# Fitting a nanobody to a bacterial antitoxin

How can a binder grip a site where charged, polar and greasy groups lie side by side? It must cover the nonpolar surface while giving each buried polar group a partner to replace the water it loses. Here the target is a bacterial antitoxin, possibly a single domain of it, and the binder is a nanobody.

Target sequence: MNERITIDANICHGKPVIKGTRVLVANILSALGSGDSIEEILNDYPNITREDIFAAIKFGGQLSRFEELPYEEKVL

Starting nanobody: QVQLVESGGGLVQPGGSLRLSCAASGFTFRKHSMNWVRQPPGKGLEWVSGIYAFGFYTVYADSVEGRFTIIRDNDKKMVYLQMTSLKTEDTAVYYCAKDNGYSSSDDLDALDHEGQGTQVTVSS

All structures and shifts in binding are computed, not measured. Numbering is sequential along each chain and follows no antibody scheme. Each step changes the working design, the best nanobody so far, and its changes are kept only if the result ranks higher.

## Step 1: Y57F and V59A

Problem: What do Y57F and V59A do for the starting nanobody?

Solution: The variant ranks lower. The binder loses a hydroxyl at 57 and two methyl groups at 59. Neither version can be placed reliably on the target, so contacts offer no explanation.

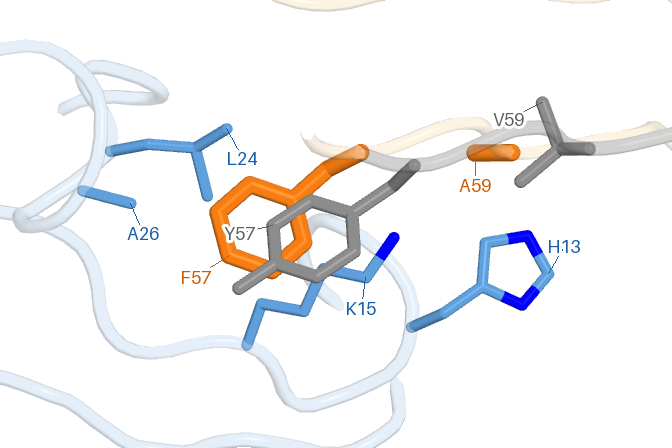
Y57F and V59A near target His13, Lys15 and Leu24, with old side chains gray, new ones orange and target residues blue. Dashes in these pictures mark polar contacts in a single prediction; some don't hold up in repeat predictions, and the text doesn't count them.

## Step 2: H32F and Y57D

Problem: How does the nanobody fare with H32F and Y57D?

Solution: It ranks higher and becomes the working design. A credible pose appears, with binder Phe32 lying against target Asp44 and Tyr45, while binder Asp57 finds no lasting partner. A nonpolar ring may suit the target tyrosine better than histidine does, though neither change is tested alone.

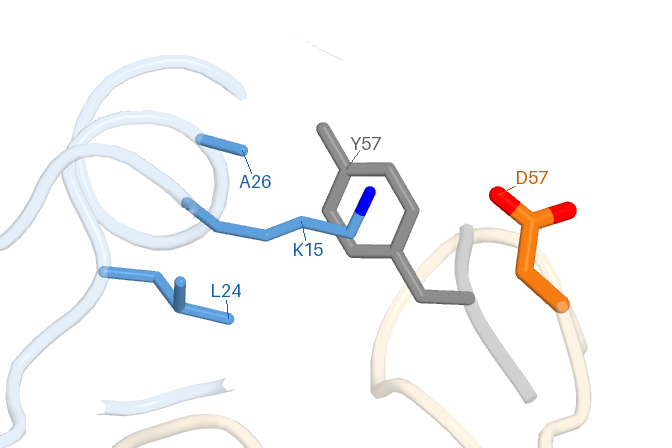
Y57D beside target Lys15, Leu24 and Ala26.

## Step 3: K31V, F32I and G101M

Problem: What follows from K31V, F32I and G101M?

Solution: Together they rank lower. Binder Val31 still touches target Asp44 and Tyr45 but lacks lysine's salt bridges to Asp36 and Asp44, and binder Ile32 only grazes the patch that phenylalanine covered. Binder Met101 retains a backbone hydrogen bond to target Arg22. New packing by binder Thr28 and Phe56 apparently cannot offset the losses.

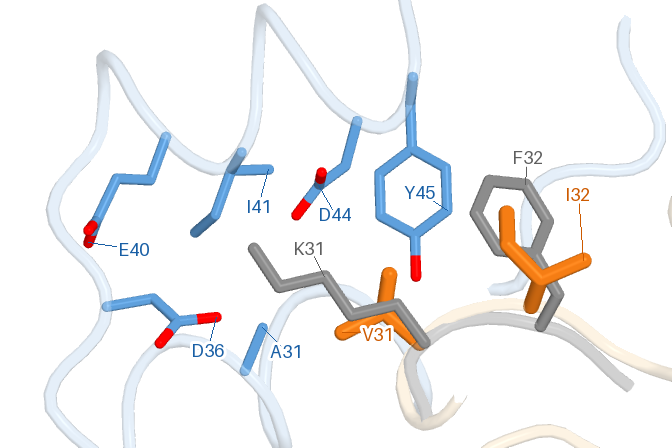
K31V and F32I facing target Asp36, Asp44 and Tyr45.

## Step 4: K31Y and F32H

Problem: Where does pairing K31Y with F32H lead?

Solution: This pair ranks lower. The model no longer settles on a pose, leaving the contacts with target Asp36, Asp44 and Tyr45 in doubt. The starting nanobody also has His32 and no clear pose, which is suggestive but does not isolate the cause.

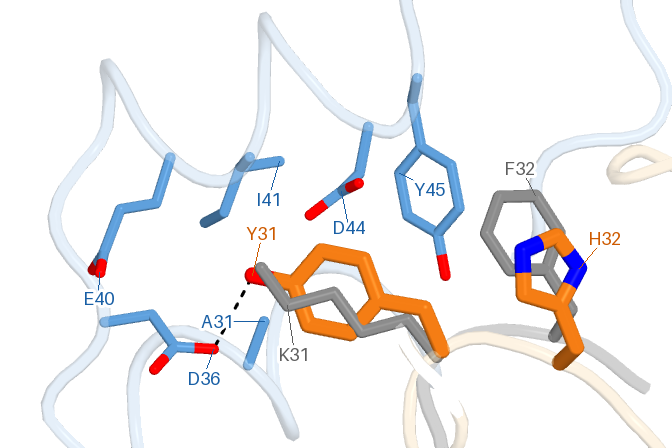
K31Y and F32H near target Asp36, Asp44 and Tyr45.

## Step 5: F32M, A53L and Y102E

Problem: What happens with F32M, A53L and Y102E?

Solution: The design ranks far lower, and its placement becomes uncertain. Flexible methionine replaces the ring against target Asp44 and Tyr45. Binder Ala53 and Tyr102 only brush target Asn27 and Arg22, respectively, but added bulk or charge there could also contribute.

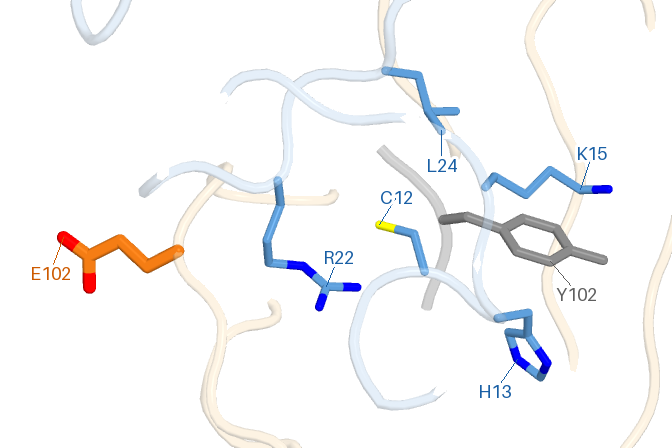
Y102E laid onto the earlier pose, near target Lys15, Arg22 and Leu24.

## Step 6: S33A and Y52E

Problem: How do S33A and Y52E affect the ranking?

Solution: They rank far lower, with no dependable pose. Binder Ser33 has no persistent contact to lose, whereas Tyr52 rests on target Lys15 and Leu24. Glutamate may cover their hydrocarbon portions poorly, although a structural role for the serine remains possible.

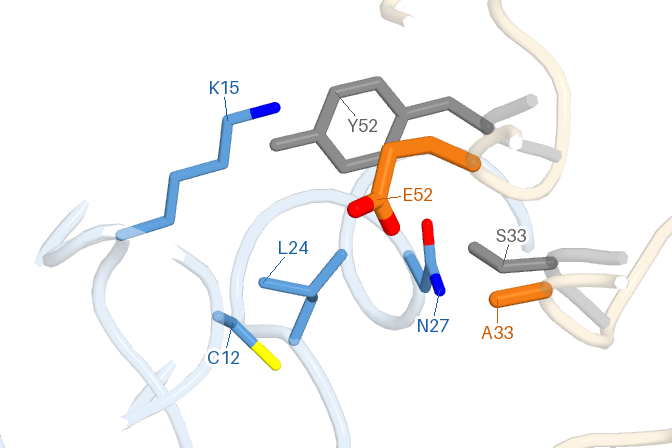
Y52E and S33A with target Cys12, Lys15, Leu24 and Asn27.

## Step 7: S103G and S105D

Problem: What comes of replacing two loop serines through S103G and S105D?

Solution: The result ranks higher, and both changes are kept. Binder Gly103 hydrogen-bonds through its backbone to target Arg22, which serine hardly reached. Position 105, previously without a steady partner, now nestles against the target loop from Asn10 to His13, pairing backbones with Asn10 and hydrogen-bonding to the backbone of Cys12 and His13.

Binder Asp105 also forms a salt bridge with target Arg22, as binder Asp107 loses its own. A short carboxylate plausibly suits this combination of backbone amides and positive charge, while glycine may help the binder loop bend.

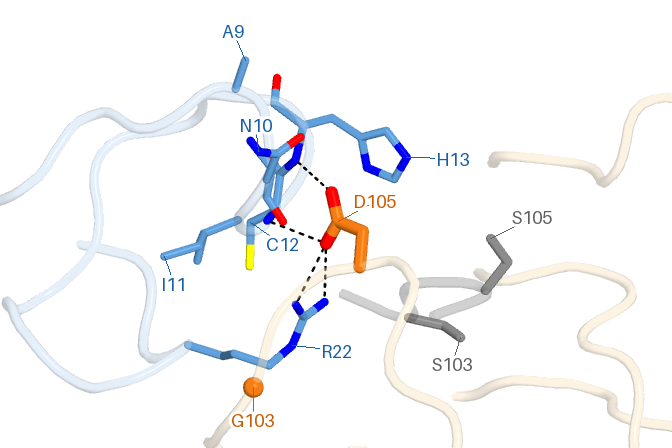
S105D and S103G by target Asn10 to His13 and Arg22, with the old binder laid onto the new pose.

## Step 8: F32Y and D105Q

Problem: What is the effect of F32Y with D105Q?

Solution: The variant ranks far lower and cannot be placed with confidence. Glutamine is longer than aspartate and has no charge to offer target Arg22. Binder Tyr32 adds a hydroxyl that may fit poorly near target Asp44 and Tyr45. Either could be responsible.

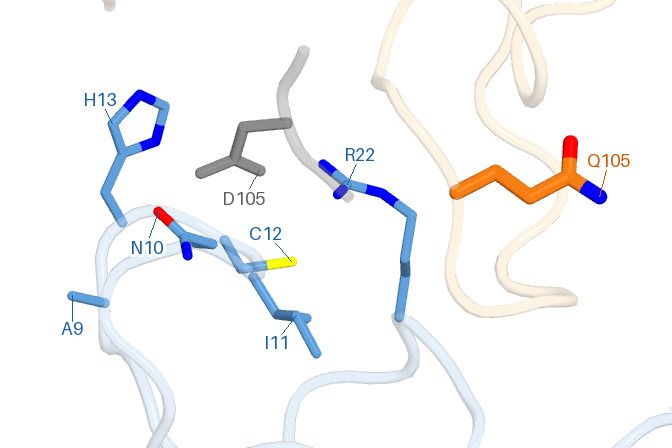
D105Q laid onto the earlier pose, beside target Asn10, His13 and Arg22.

## Step 9: F54P and D105G

Problem: How does the design respond to F54P and D105G?

Solution: It ranks far lower, without a settled pose. Proline removes the ring covering target Asn27, Ser30 and Ala31 and constrains the binder backbone. Glycine removes the carboxylate that engages the target loop and Arg22, so two footholds probably disappear together.

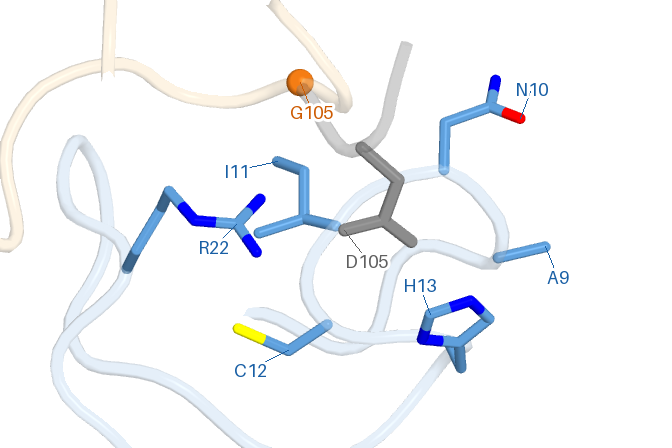
D105G laid onto the earlier pose, near target Cys12, His13 and Arg22.

## Step 10: K31Y and G55L

Problem: What do K31Y and G55L bring?

Solution: They rank higher and join the working design. Binder Tyr31 trades lysine's salt bridges for a hydrogen bond to target Asp36 and broader packing that adds Ala31, Asp36 and Ile41 to Asp44 and Tyr45. Binder Leu55 skims target Ala26 and Ser30, where glycine had no steady contact. Binder Asp57 gains packing against target Lys15, while binder Phe32 loses its packing against target Asp44.

K31Y also appears in step 4, so its accompanying changes and background evidently matter.

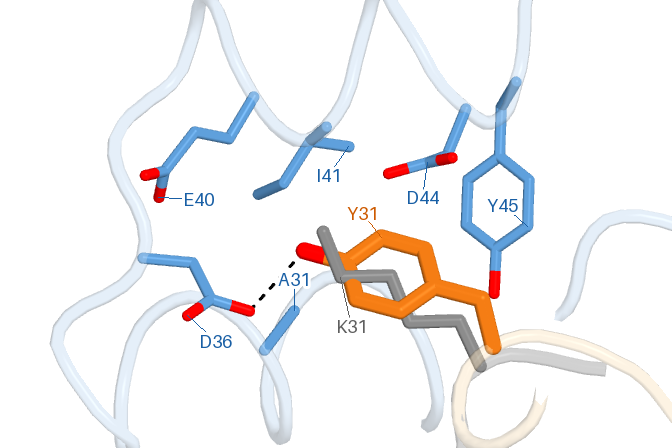
K31Y among target Ala31, Asp36, Ile41, Asp44 and Tyr45.

## Step 11: D57Y and Y102S

Problem: Where do D57Y and Y102S leave the design?

Solution: It ranks far lower. Binder Tyr57 still meets target Lys15 but cannot form aspartate's salt bridge. Binder Ser102 gives up tyrosine's packing against target Asn47 and merely grazes Arg22. Both losses may count.

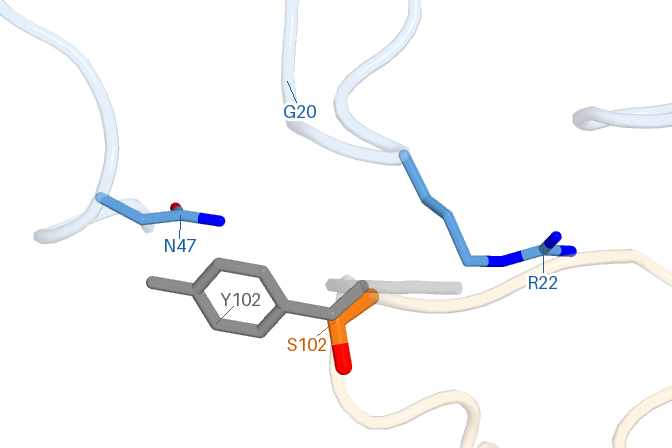
Y102S near target Gly20, Arg22 and Asn47.

## Step 12: F54R and Y102K

Problem: What if F54R and Y102K replace two rings with positive charges?

Solution: The pair ranks far lower, and no reliable pose remains. Binder Phe54 had covered target Asn27, Ser30 and Ala31, and binder Tyr102 had met target Asn47. These neutral partners presumably offer little compensation for burying a charge.

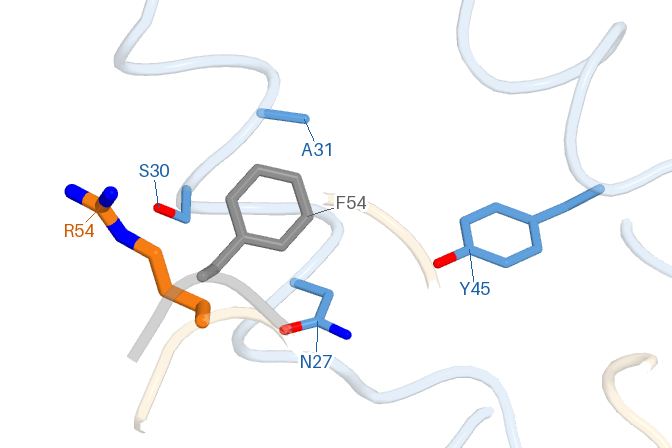
F54R facing target Asn27, Ser30, Ala31 and Tyr45.

## Step 13: T28K, Y31V and Y52L

Problem: How do T28K, Y31V and Y52L fare together?

Solution: They rank far lower. Binder Lys28 exchanges a hydrogen bond for a salt bridge with target Asp44. Binder Val31 loses target Ala31, Asp36 and Ile41, while binder Leu52 keeps packing but loses the hydrogen bonds to target Cys12 and His13.

The pose shifts, adding contacts at binder Trp47 and Ala110 but breaking backbone hydrogen bonds at Gly103 and Asp105. Smaller greasy side chains seem to do only part of tyrosine's job.

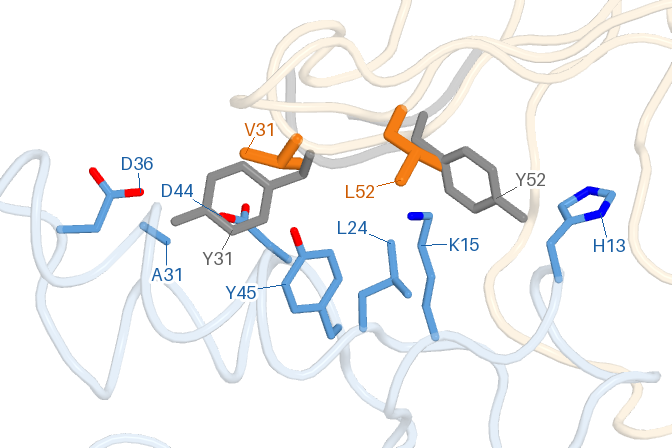
Y31V and Y52L with target His13, Leu24, Asp36 and Tyr45.

## Step 14: F56E, V59T and D107G

Problem: What results from F56E, V59T and D107G?

Solution: This variant ranks higher, so all three carry forward. Local contacts do not explain why: binder positions 56 and 107 have no steady partner before or after, and Thr59 touches target His13 as valine did. The benefit may be indirect, since binder Arg30 gains a salt bridge to target Glu40 and binder Ala110 now meets target Arg22.

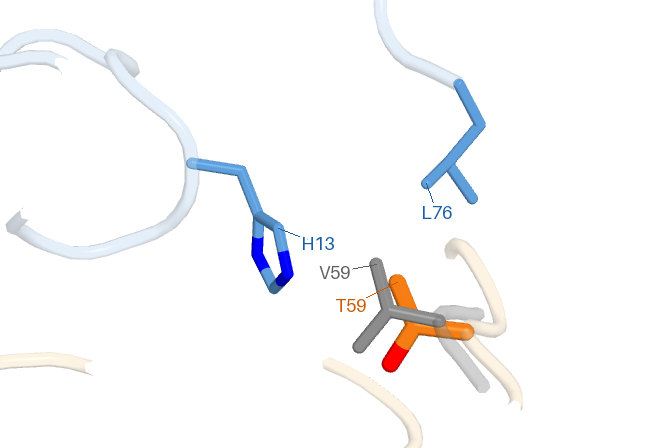
V59T beside target His13 and Leu76.

## Step 15: T28K and D57W

Problem: How does T28K combine with D57W?

Solution: The combination ranks lower. Binder Lys28 again pairs with target Asp44, and binder Trp57 lies against target Lys15 and Ala26. However, the salt bridges to target Lys15 and Glu40 disappear, which may outweigh the new contacts.

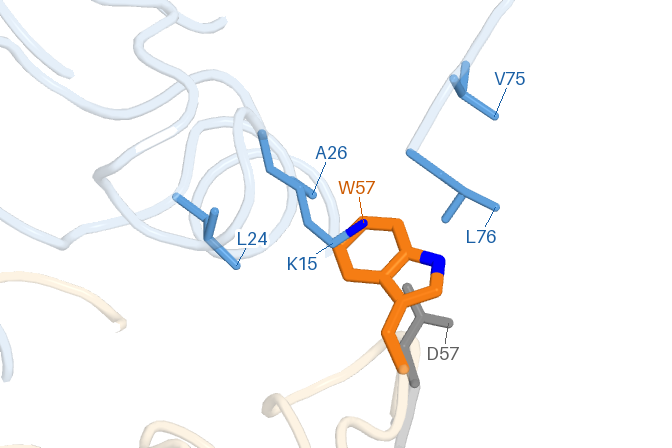
D57W near target Lys15, Leu24 and Ala26.

## Step 16: Y52E and T59V

Problem: What difference do Y52E and T59V make?

Solution: The design ranks lower. Binder Glu52 gains a salt bridge to target Lys15 but loses tyrosine's hydrogen bonds to Cys12 and His13. Binder position 59 touches target His13 either way. The new charge pair appears insufficient to make up for what is lost.

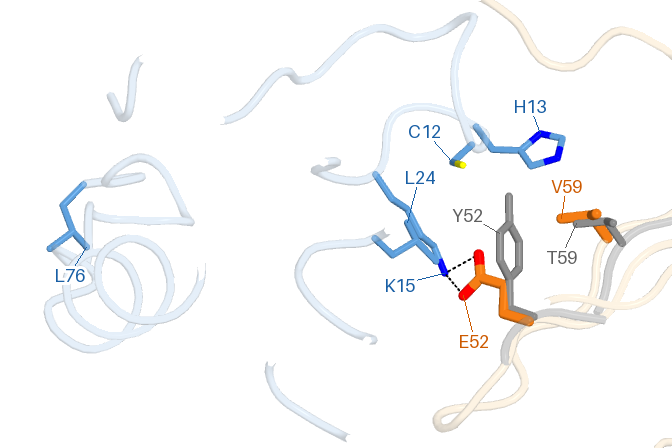
Y52E and T59V with target Cys12, His13, Lys15 and Leu24.

## Step 17: Y31G and F54N

Problem: What happens when Y31G accompanies F54N?

Solution: The result ranks far lower and has no trustworthy pose. Glycine removes the ring spanning target Asp36, Ile41, Asp44 and Tyr45, while asparagine offers a smaller, polar surface to Asn27, Ser30 and Ala31. Too little may remain to cover the target's helices.

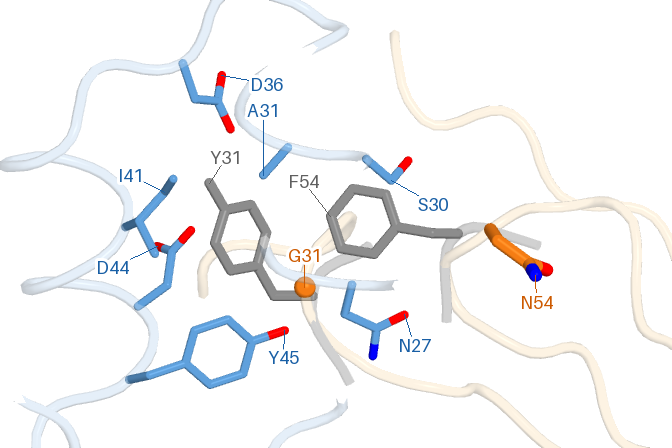
Y31G and F54N facing target Asn27, Ala31, Asp36 and Tyr45.

## Step 18: Y31K and D105S

Problem: What does restoring two starting residues with Y31K and D105S do?

Solution: The variant ranks far lower. Binder Lys31 regains its salt bridges to target Asp36 and Asp44 but does not cover Ile41. Binder Ser105 loses the target loop, making only a backbone hydrogen bond to target Arg22. The pose shifts, and binder Arg30, Asp99 and Gly103 lose contacts too, suggesting effects well beyond the changed sites.

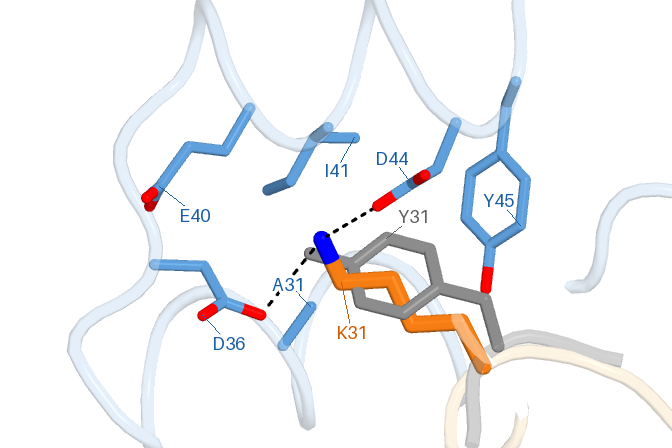
Y31K among target Asp36, Ile41, Asp44 and Tyr45.

## Step 19: Y52E and G103S

Problem: How does Y52E fare alongside G103S?

Solution: This pairing ranks far lower. Binder Glu52 makes the same trade as in step 16, and Ser103 loses glycine's backbone hydrogen bond to target Arg22. In the shifted pose, binder Asp106 pairs with that arginine, but binder Asp105 loses its backbone bond to target Asn10, and the bridge to target Glu40 breaks. The steeper fall than in step 16 hints that this binder loop benefits from glycine's flexibility.

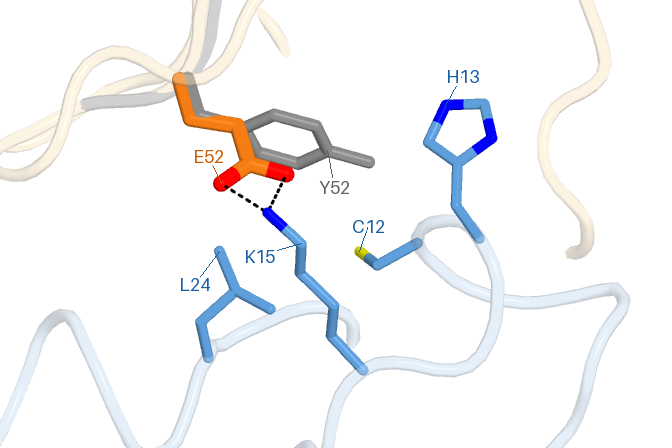
Y52E beside target Cys12, His13, Lys15 and Leu24.

## The resulting nanobody

The design from step 14 is the best overall and ranks far higher than the start, with a confidently predicted interface. It carries K31Y, H32F, G55L, F56E, Y57D, V59T, S103G, S105D and D107G.

Final sequence: QVQLVESGGGLVQPGGSLRLSCAASGFTFRYFSMNWVRQPPGKGLEWVSGIYAFLEDTTYADSVEGRFTIIRDNDKKMVYLQMTSLKTEDTAVYYCAKDNGYGSDDGLDALDHEGQGTQVTVSS

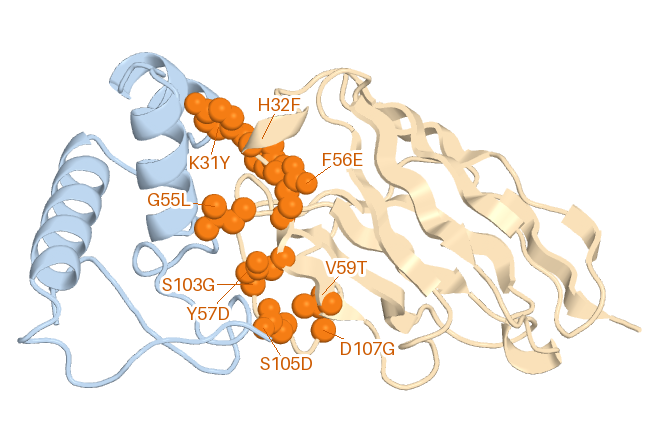
The final complex, with the target pale blue, the binder pale orange and side chains that differ from the start as orange spheres.

## What does this target want from a binder?

Every step combines changes, so single-position preferences are inferences. Against the target's helices, the predictions favor aromatic rings: binder Tyr31 across target Asp36, Ile41, Asp44 and Tyr45, binder Phe32 on target Tyr45, and binder Phe54 over target Asn27, Ser30 and Ala31.

At the target's loops, they favor binder Tyr52, which both packs and hydrogen-bonds, and the short acid Asp105, which links target backbone to target Arg22. Binder Gly101 and Gly103 meet that arginine through their backbones. Salt bridges complete the interface, from binder Arg30 to target Asp36 and Glu40, binder Asp57 to target Lys15, and binder Asp99 to target Arg22.

The predictions disfavor designs that strip those rings, neutralize binder Asp57 or Asp105, or restore serine at 103. An added salt bridge is not expected to strengthen binding here when it costs a well-placed tyrosine.